The target is a DUF3060 domain-containing protein from Mycolicibacterium, possibly a single domain of it: MAAAGVIALPLALTVGMPGAAAKNGDTHVTGQGIEQTLDCNNSTLFVNGTDIHVNALGTCWAVTVQGSSNVVVADNVINDITVYGYDQTVFYKNGDPLLVDRGRELQMTNQIARVPA

The starting binder is a nanobody, numbered sequentially along its chain: DVQLQESGGGLVQAGGSLRLSCAASGSIDRFLVIGWWRQAPGKEREFVARILIDGVTYLADSVKGRFTISIDSAENTLALQMNRLKPEDTAVYYCFAILDGSYWGQGTQVTVSS

The site lies across several target strands and their adjoining loops. One side is mostly polar, with E35, T37, D51 and H53, and the other is hydrophobic, with V71, V73, F91 and V115. The nanobody meets it with all three CDR loops and the framework aromatics W37, F47 and W104. Every structure and outcome here comes from computation, with nothing measured in the lab.

## Substitutions at 50, 58 and 98

What do R50→N, Y58→V and I98→Q do together? Predicted affinity falls sharply, and the variant cannot be reliably placed on the target. In the starting design, R50 hydrogen-bonds to target H53 and the S69 backbone, Y58 bonds to D51 and S69, and I98 rests against V73. Shorter CDR2 side chains and a polar CDR3 residue could disturb all of this, so no one substitution takes the blame.

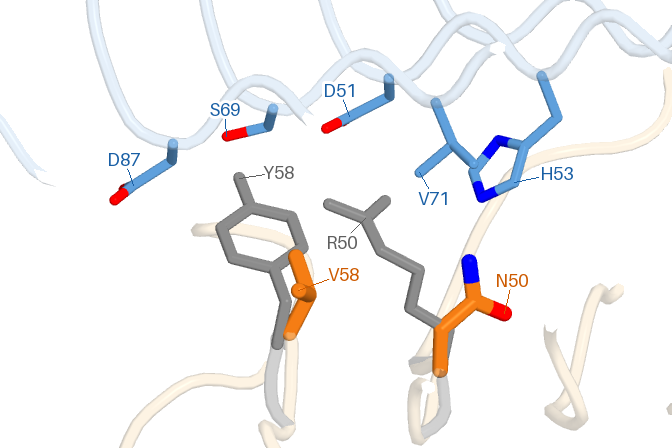
R50→N and Y58→V overlaid on the earlier pose near D51, H53 and S69, with old side chains gray, new ones orange and target residues blue. The close-ups each come from a single predicted structure, whose polar contacts are dashed; the text counts only contacts that most of the models share.

## Methionine at 98

How does I98→M fare alone? Predicted binding is much stronger. Isoleucine met only target V73, while methionine also lies against H53 and N55. Its longer, unbranched chain probably settles across the strands more easily. Binder L32 gains contact with V73 and F96 with H53, although S102 loses its hydrogen bond to T37. This becomes the working design.

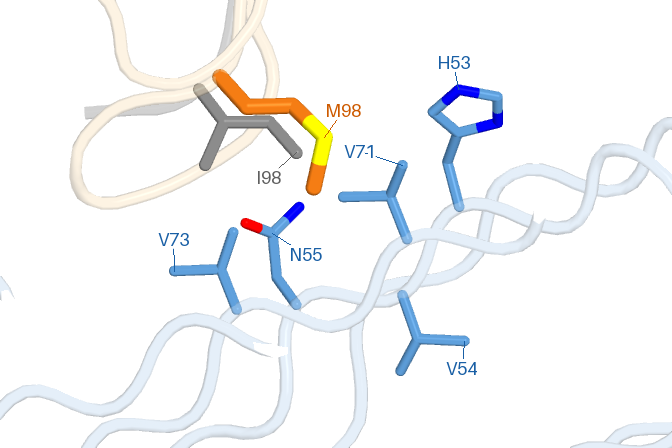
I98→M beside target H53, N55 and V73.

## Polar residues at 50, 53 and 96

What about R50→S, I53→T and F96→E? Predicted affinity drops steeply, with no dependable binding geometry. Serine probably cannot span arginine's distance to target H53, and binder position 53 becomes more polar beside F91. Framing CDR3, F96 lay against target E35 and H53, so glutamate there may also bring like charges together.

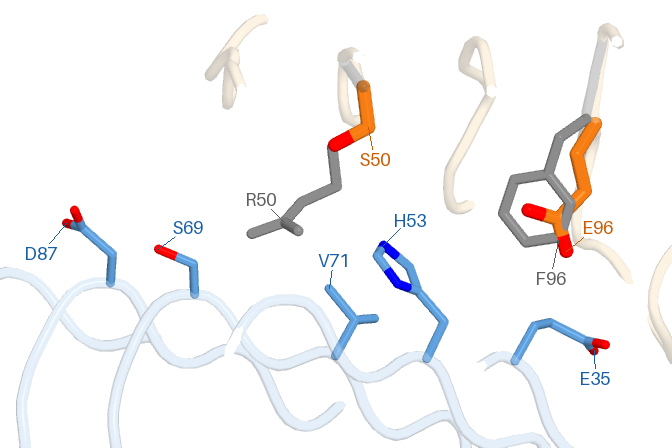
R50→S and F96→E overlaid on the earlier pose near target E35, H53 and S69.

## Substitutions at 52, 100 and 101

Is there room for L52→Y, D100→T and G101→W? Predicted binding is far weaker, and the model settles on no clear complex. In CDR2, L52 sat against target T89. In CDR3, D100 grazed L57 and K93, and G101 grazed N55. Crowding by the new aromatic rings is plausible, but their effects cannot be separated.

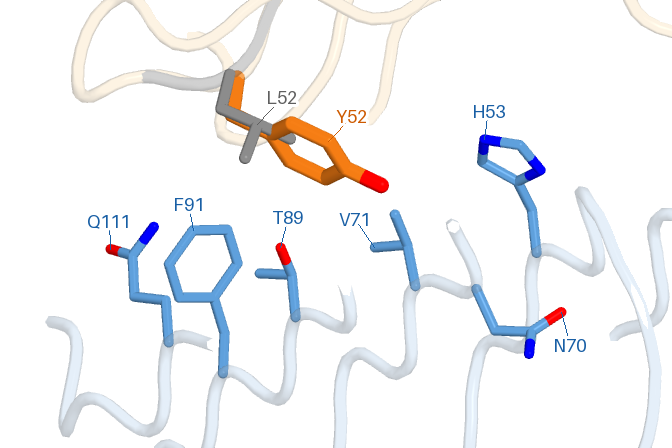
L52→Y overlaid on the earlier pose near target V71, T89 and F91.

## Substitutions at 32, 54 and 96

What follows from L32→Q, D54→N and F96→Y? A large fall in predicted affinity, with the pose left uncertain. L32, in CDR1, covered target V73, F91 and V115, a greasy patch that probably suits glutamine poorly. The variant also removes the charge from D54, which bonded to target Q111, and adds a hydroxyl near E35 and H53.

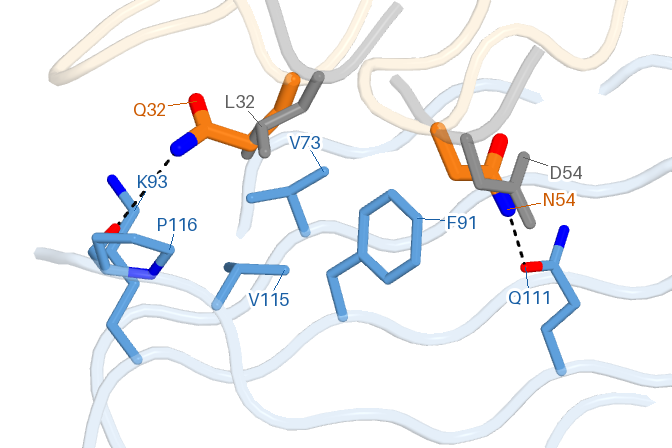
L32→Q and D54→N with target V73, F91, Q111 and V115.

## Alanine at 99

Does L99→A matter in CDR3? Yes, predicted binding is much weaker. The backbone hydrogen bond to target K93 survives, and binder S102 regains T37 while F96 loses H53. These small shifts do not explain so large a drop.

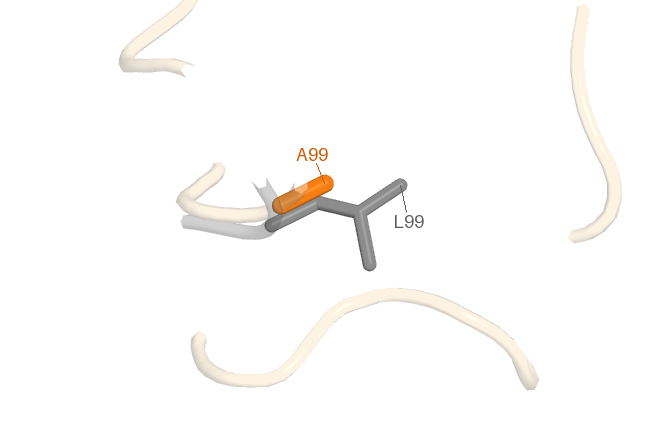
L99→A, with no target residue close enough to be drawn.

## Leucine at 56

What does V56→L bring to CDR2? Predicted affinity falls. Valine had no consistent contact with the target, and leucine only brushes Q111. The added bulk finds little to cover, though the contacts leave the loss unexplained.

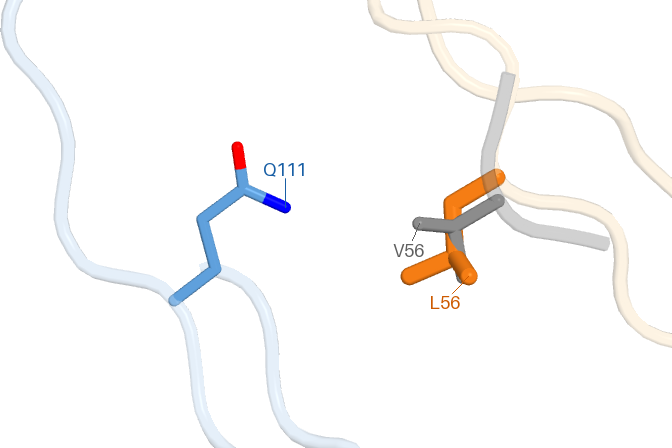
V56→L near target Q111.

## Serine at 101

How about G101→S? Predicted binding is essentially unchanged. Glycine skimmed target N55, and serine skims both N55 and T37. A small polar side chain seems to fit without adding much, so the working design keeps glycine.

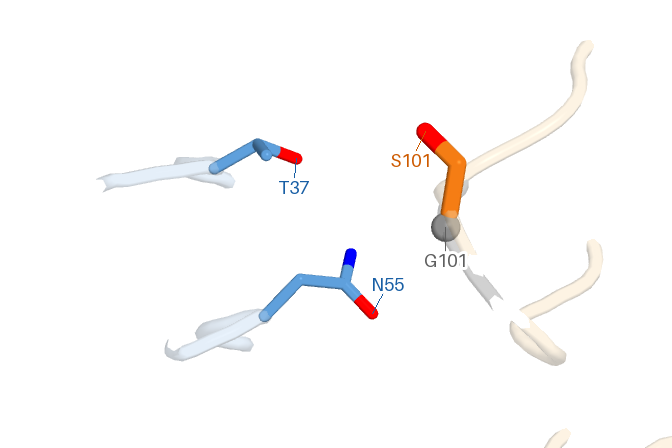
G101→S near target T37 and N55.

## Substitutions at 50, 101 and 102

What if G101→S comes with R50→L and S102→G? Predicted affinity plunges, and no trustworthy pose emerges. Since G101→S was neutral alone, suspicion falls on its partners. Leucine cannot make R50's hydrogen bonds, and glycine lacks the hydroxyl of S102, a residue that bonded to target E35 and N55.

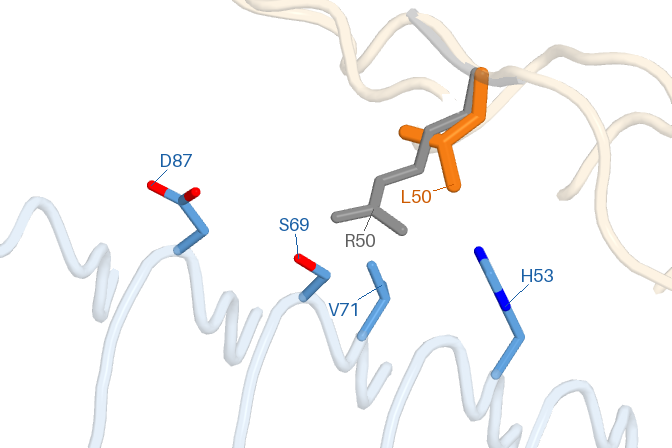
R50→L overlaid on the earlier pose near target H53, S69 and V71.

## Proline at 101

And G101→P? Predicted binding is far weaker, with the nanobody's placement in doubt. Glycine's contact with target N55 was slight, so the likely cause lies in the backbone. Proline restricts the loop's shape and removes an amide hydrogen, neither of which serine does to the same degree.

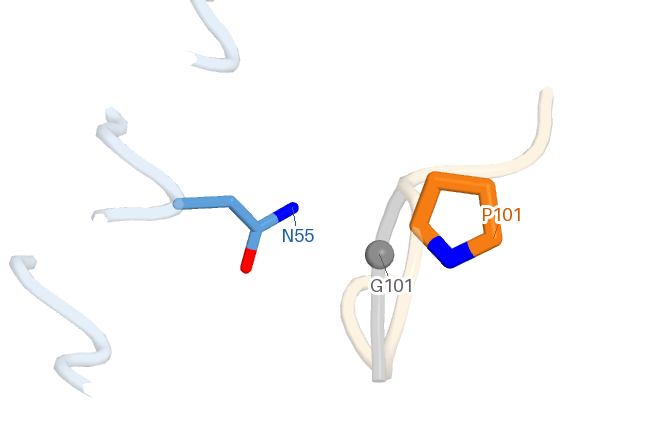
G101→P near target N55.

## Substitutions at 32 and 98

How do L32→M and M98→W fare? Predicted affinity falls a long way, leaving no well-defined complex. Both original residues touched target V73, with M98 also stretching over H53 and N55. A rigid indole may not fit where methionine does, but L32→M could contribute too.

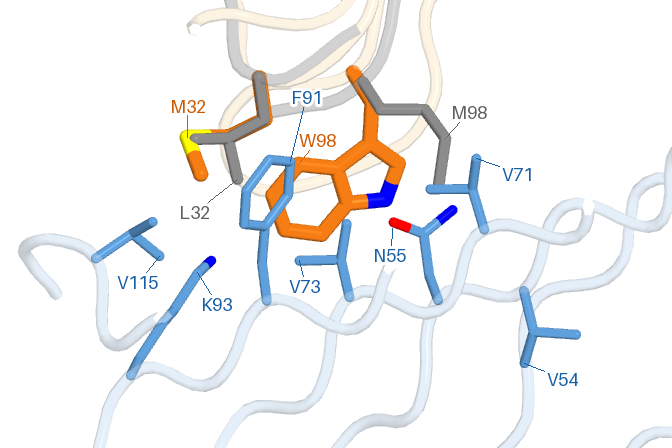
M98→W and L32→M overlaid on the earlier pose near target N55, V73 and F91.

## Substitutions at 32 and 54

What happens with L32→Y and D54→N? Predicted affinity rises. Tyrosine keeps leucine's contacts with target V73 and V115, trades F91 for K93, and hydrogen-bonds to the P116 backbone. Asparagine preserves the bond to Q111, while binder W37 loses touch with I34. A ring with a polar tip seems well suited to the edge of the hydrophobic patch, though neither substitution is tested alone. Both enter the working design.

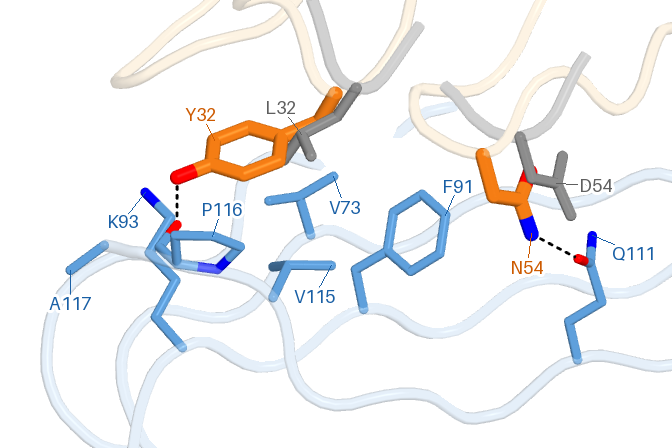
L32→Y and D54→N with target V73, K93, Q111, V115 and P116.

## Position 99 in the new background

How does L99→A behave now? Once again, predicted binding is much weaker. This time the backbone bond to target K93 is lost, leaving only glancing contact with K93 and N55, and binder S102 swaps contact with E35 for a bond to T37. That K93 bond survived the earlier drop, so an effect on CDR3's shape may be the common cause.

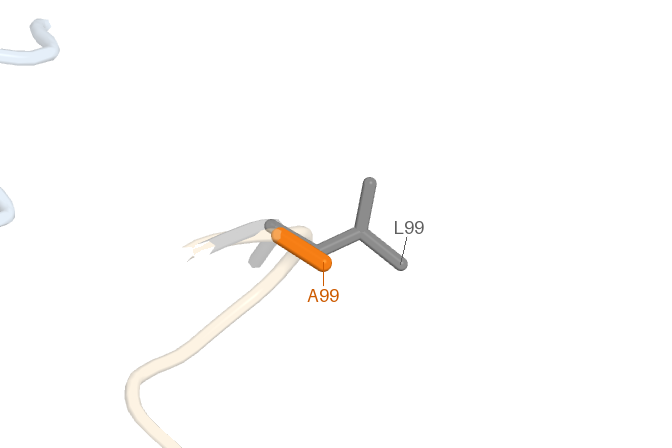
L99→A in the updated design, with no target residue near enough to show.

## Substitutions at 56, 58 and 101

What comes of combining V56→L, Y58→R and G101→S? Predicted binding is stronger. Y58 had been resting against target D87, whereas arginine forms a salt bridge with D51 and lies against S69. S101 makes a backbone hydrogen bond to N55, and L56 still only brushes Q111. Elsewhere, binder F47 gains a backbone bond to G33, and R50 lets go of S69 and V71.

Alone in an earlier background, V56→L hurt and G101→S was neutral. That makes the new charge pair the likeliest source of the gain, without proving it. All three are carried forward.

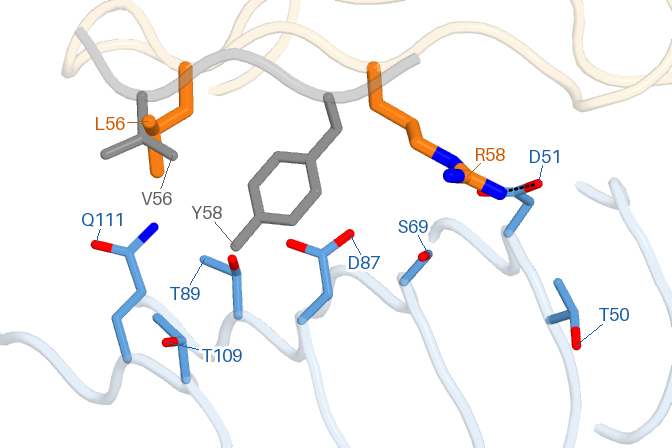
Y58→R and V56→L with target D51, S69, D87 and Q111.

## Aspartate at 53

What does I53→D do? Predicted affinity falls sharply. Aspartate still sits against target F91, but a carboxylate on an aromatic face probably gives up water for little return. Binder R50 also loses its bond to H53, and L52 its contact with F91. New contacts from Y32 and W37 apparently do not compensate.

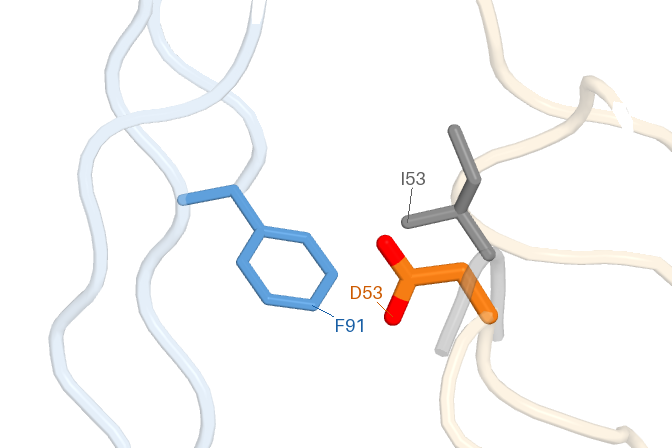
I53→D against target F91.

## Substitutions at 29, 53 and 99

What about D29→S, I53→L and L99→S? Predicted affinity holds about level, so the working design stays. Position 29 remains without a lasting target contact, L53 covers F91 and reaches V115, and S99 keeps the backbone bond to K93. Given alanine's results, this tolerance for serine at 99 is surprising. Serine may support the loop differently, or the other substitutions may offset a loss.

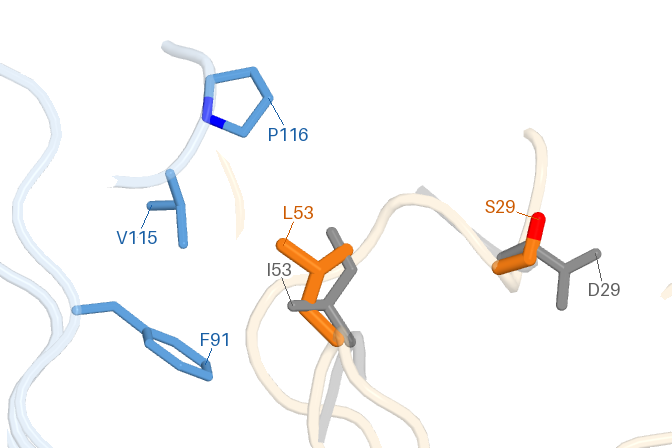
I53→L and D29→S with target F91, V115 and P116.

## What this target wants

The best design carries L32→Y, D54→N, V56→L, Y58→R, I98→M and G101→S, and its predicted binding is much stronger than the starting design's: DVQLQESGGGLVQAGGSLRLSCAASGSIDRFYVIGWWRQAPGKEREFVARILINGLTRLADSVKGRFTISIDSAENTLALQMNRLKPEDTAVYYCFAMLDSSYWGQGTQVTVSS

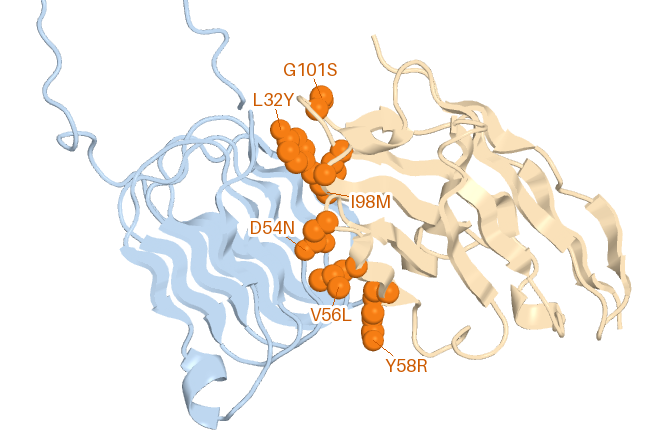
The final complex, with the target pale blue, the binder pale orange and the side chains that differ from the start shown as orange spheres.

The predictions most clearly favor a flexible hydrophobic side chain at binder position 98, where methionine spans target H53, V54, N55 and V73. They also favor aliphatic residues at 52 and 53 against F91. Tyrosine at 32, reaching the P116 backbone, and arginine at 58, pairing with D51, both belong to improved combinations.

Around these, the favored design keeps hydrogen bonds from R50 to target H53, N54 to Q111, S102 to T37 and N55, and the L99 backbone to K93. Binder W37, F47, F96 and W104 cover the surface around G33, E35 and H53.

The predictions argue against aspartate at 53, alanine at 99 and proline at 101. Replacing R50 or F96, or putting tryptophan into CDR3, also looks risky, though those substitutions appear only in combination with others.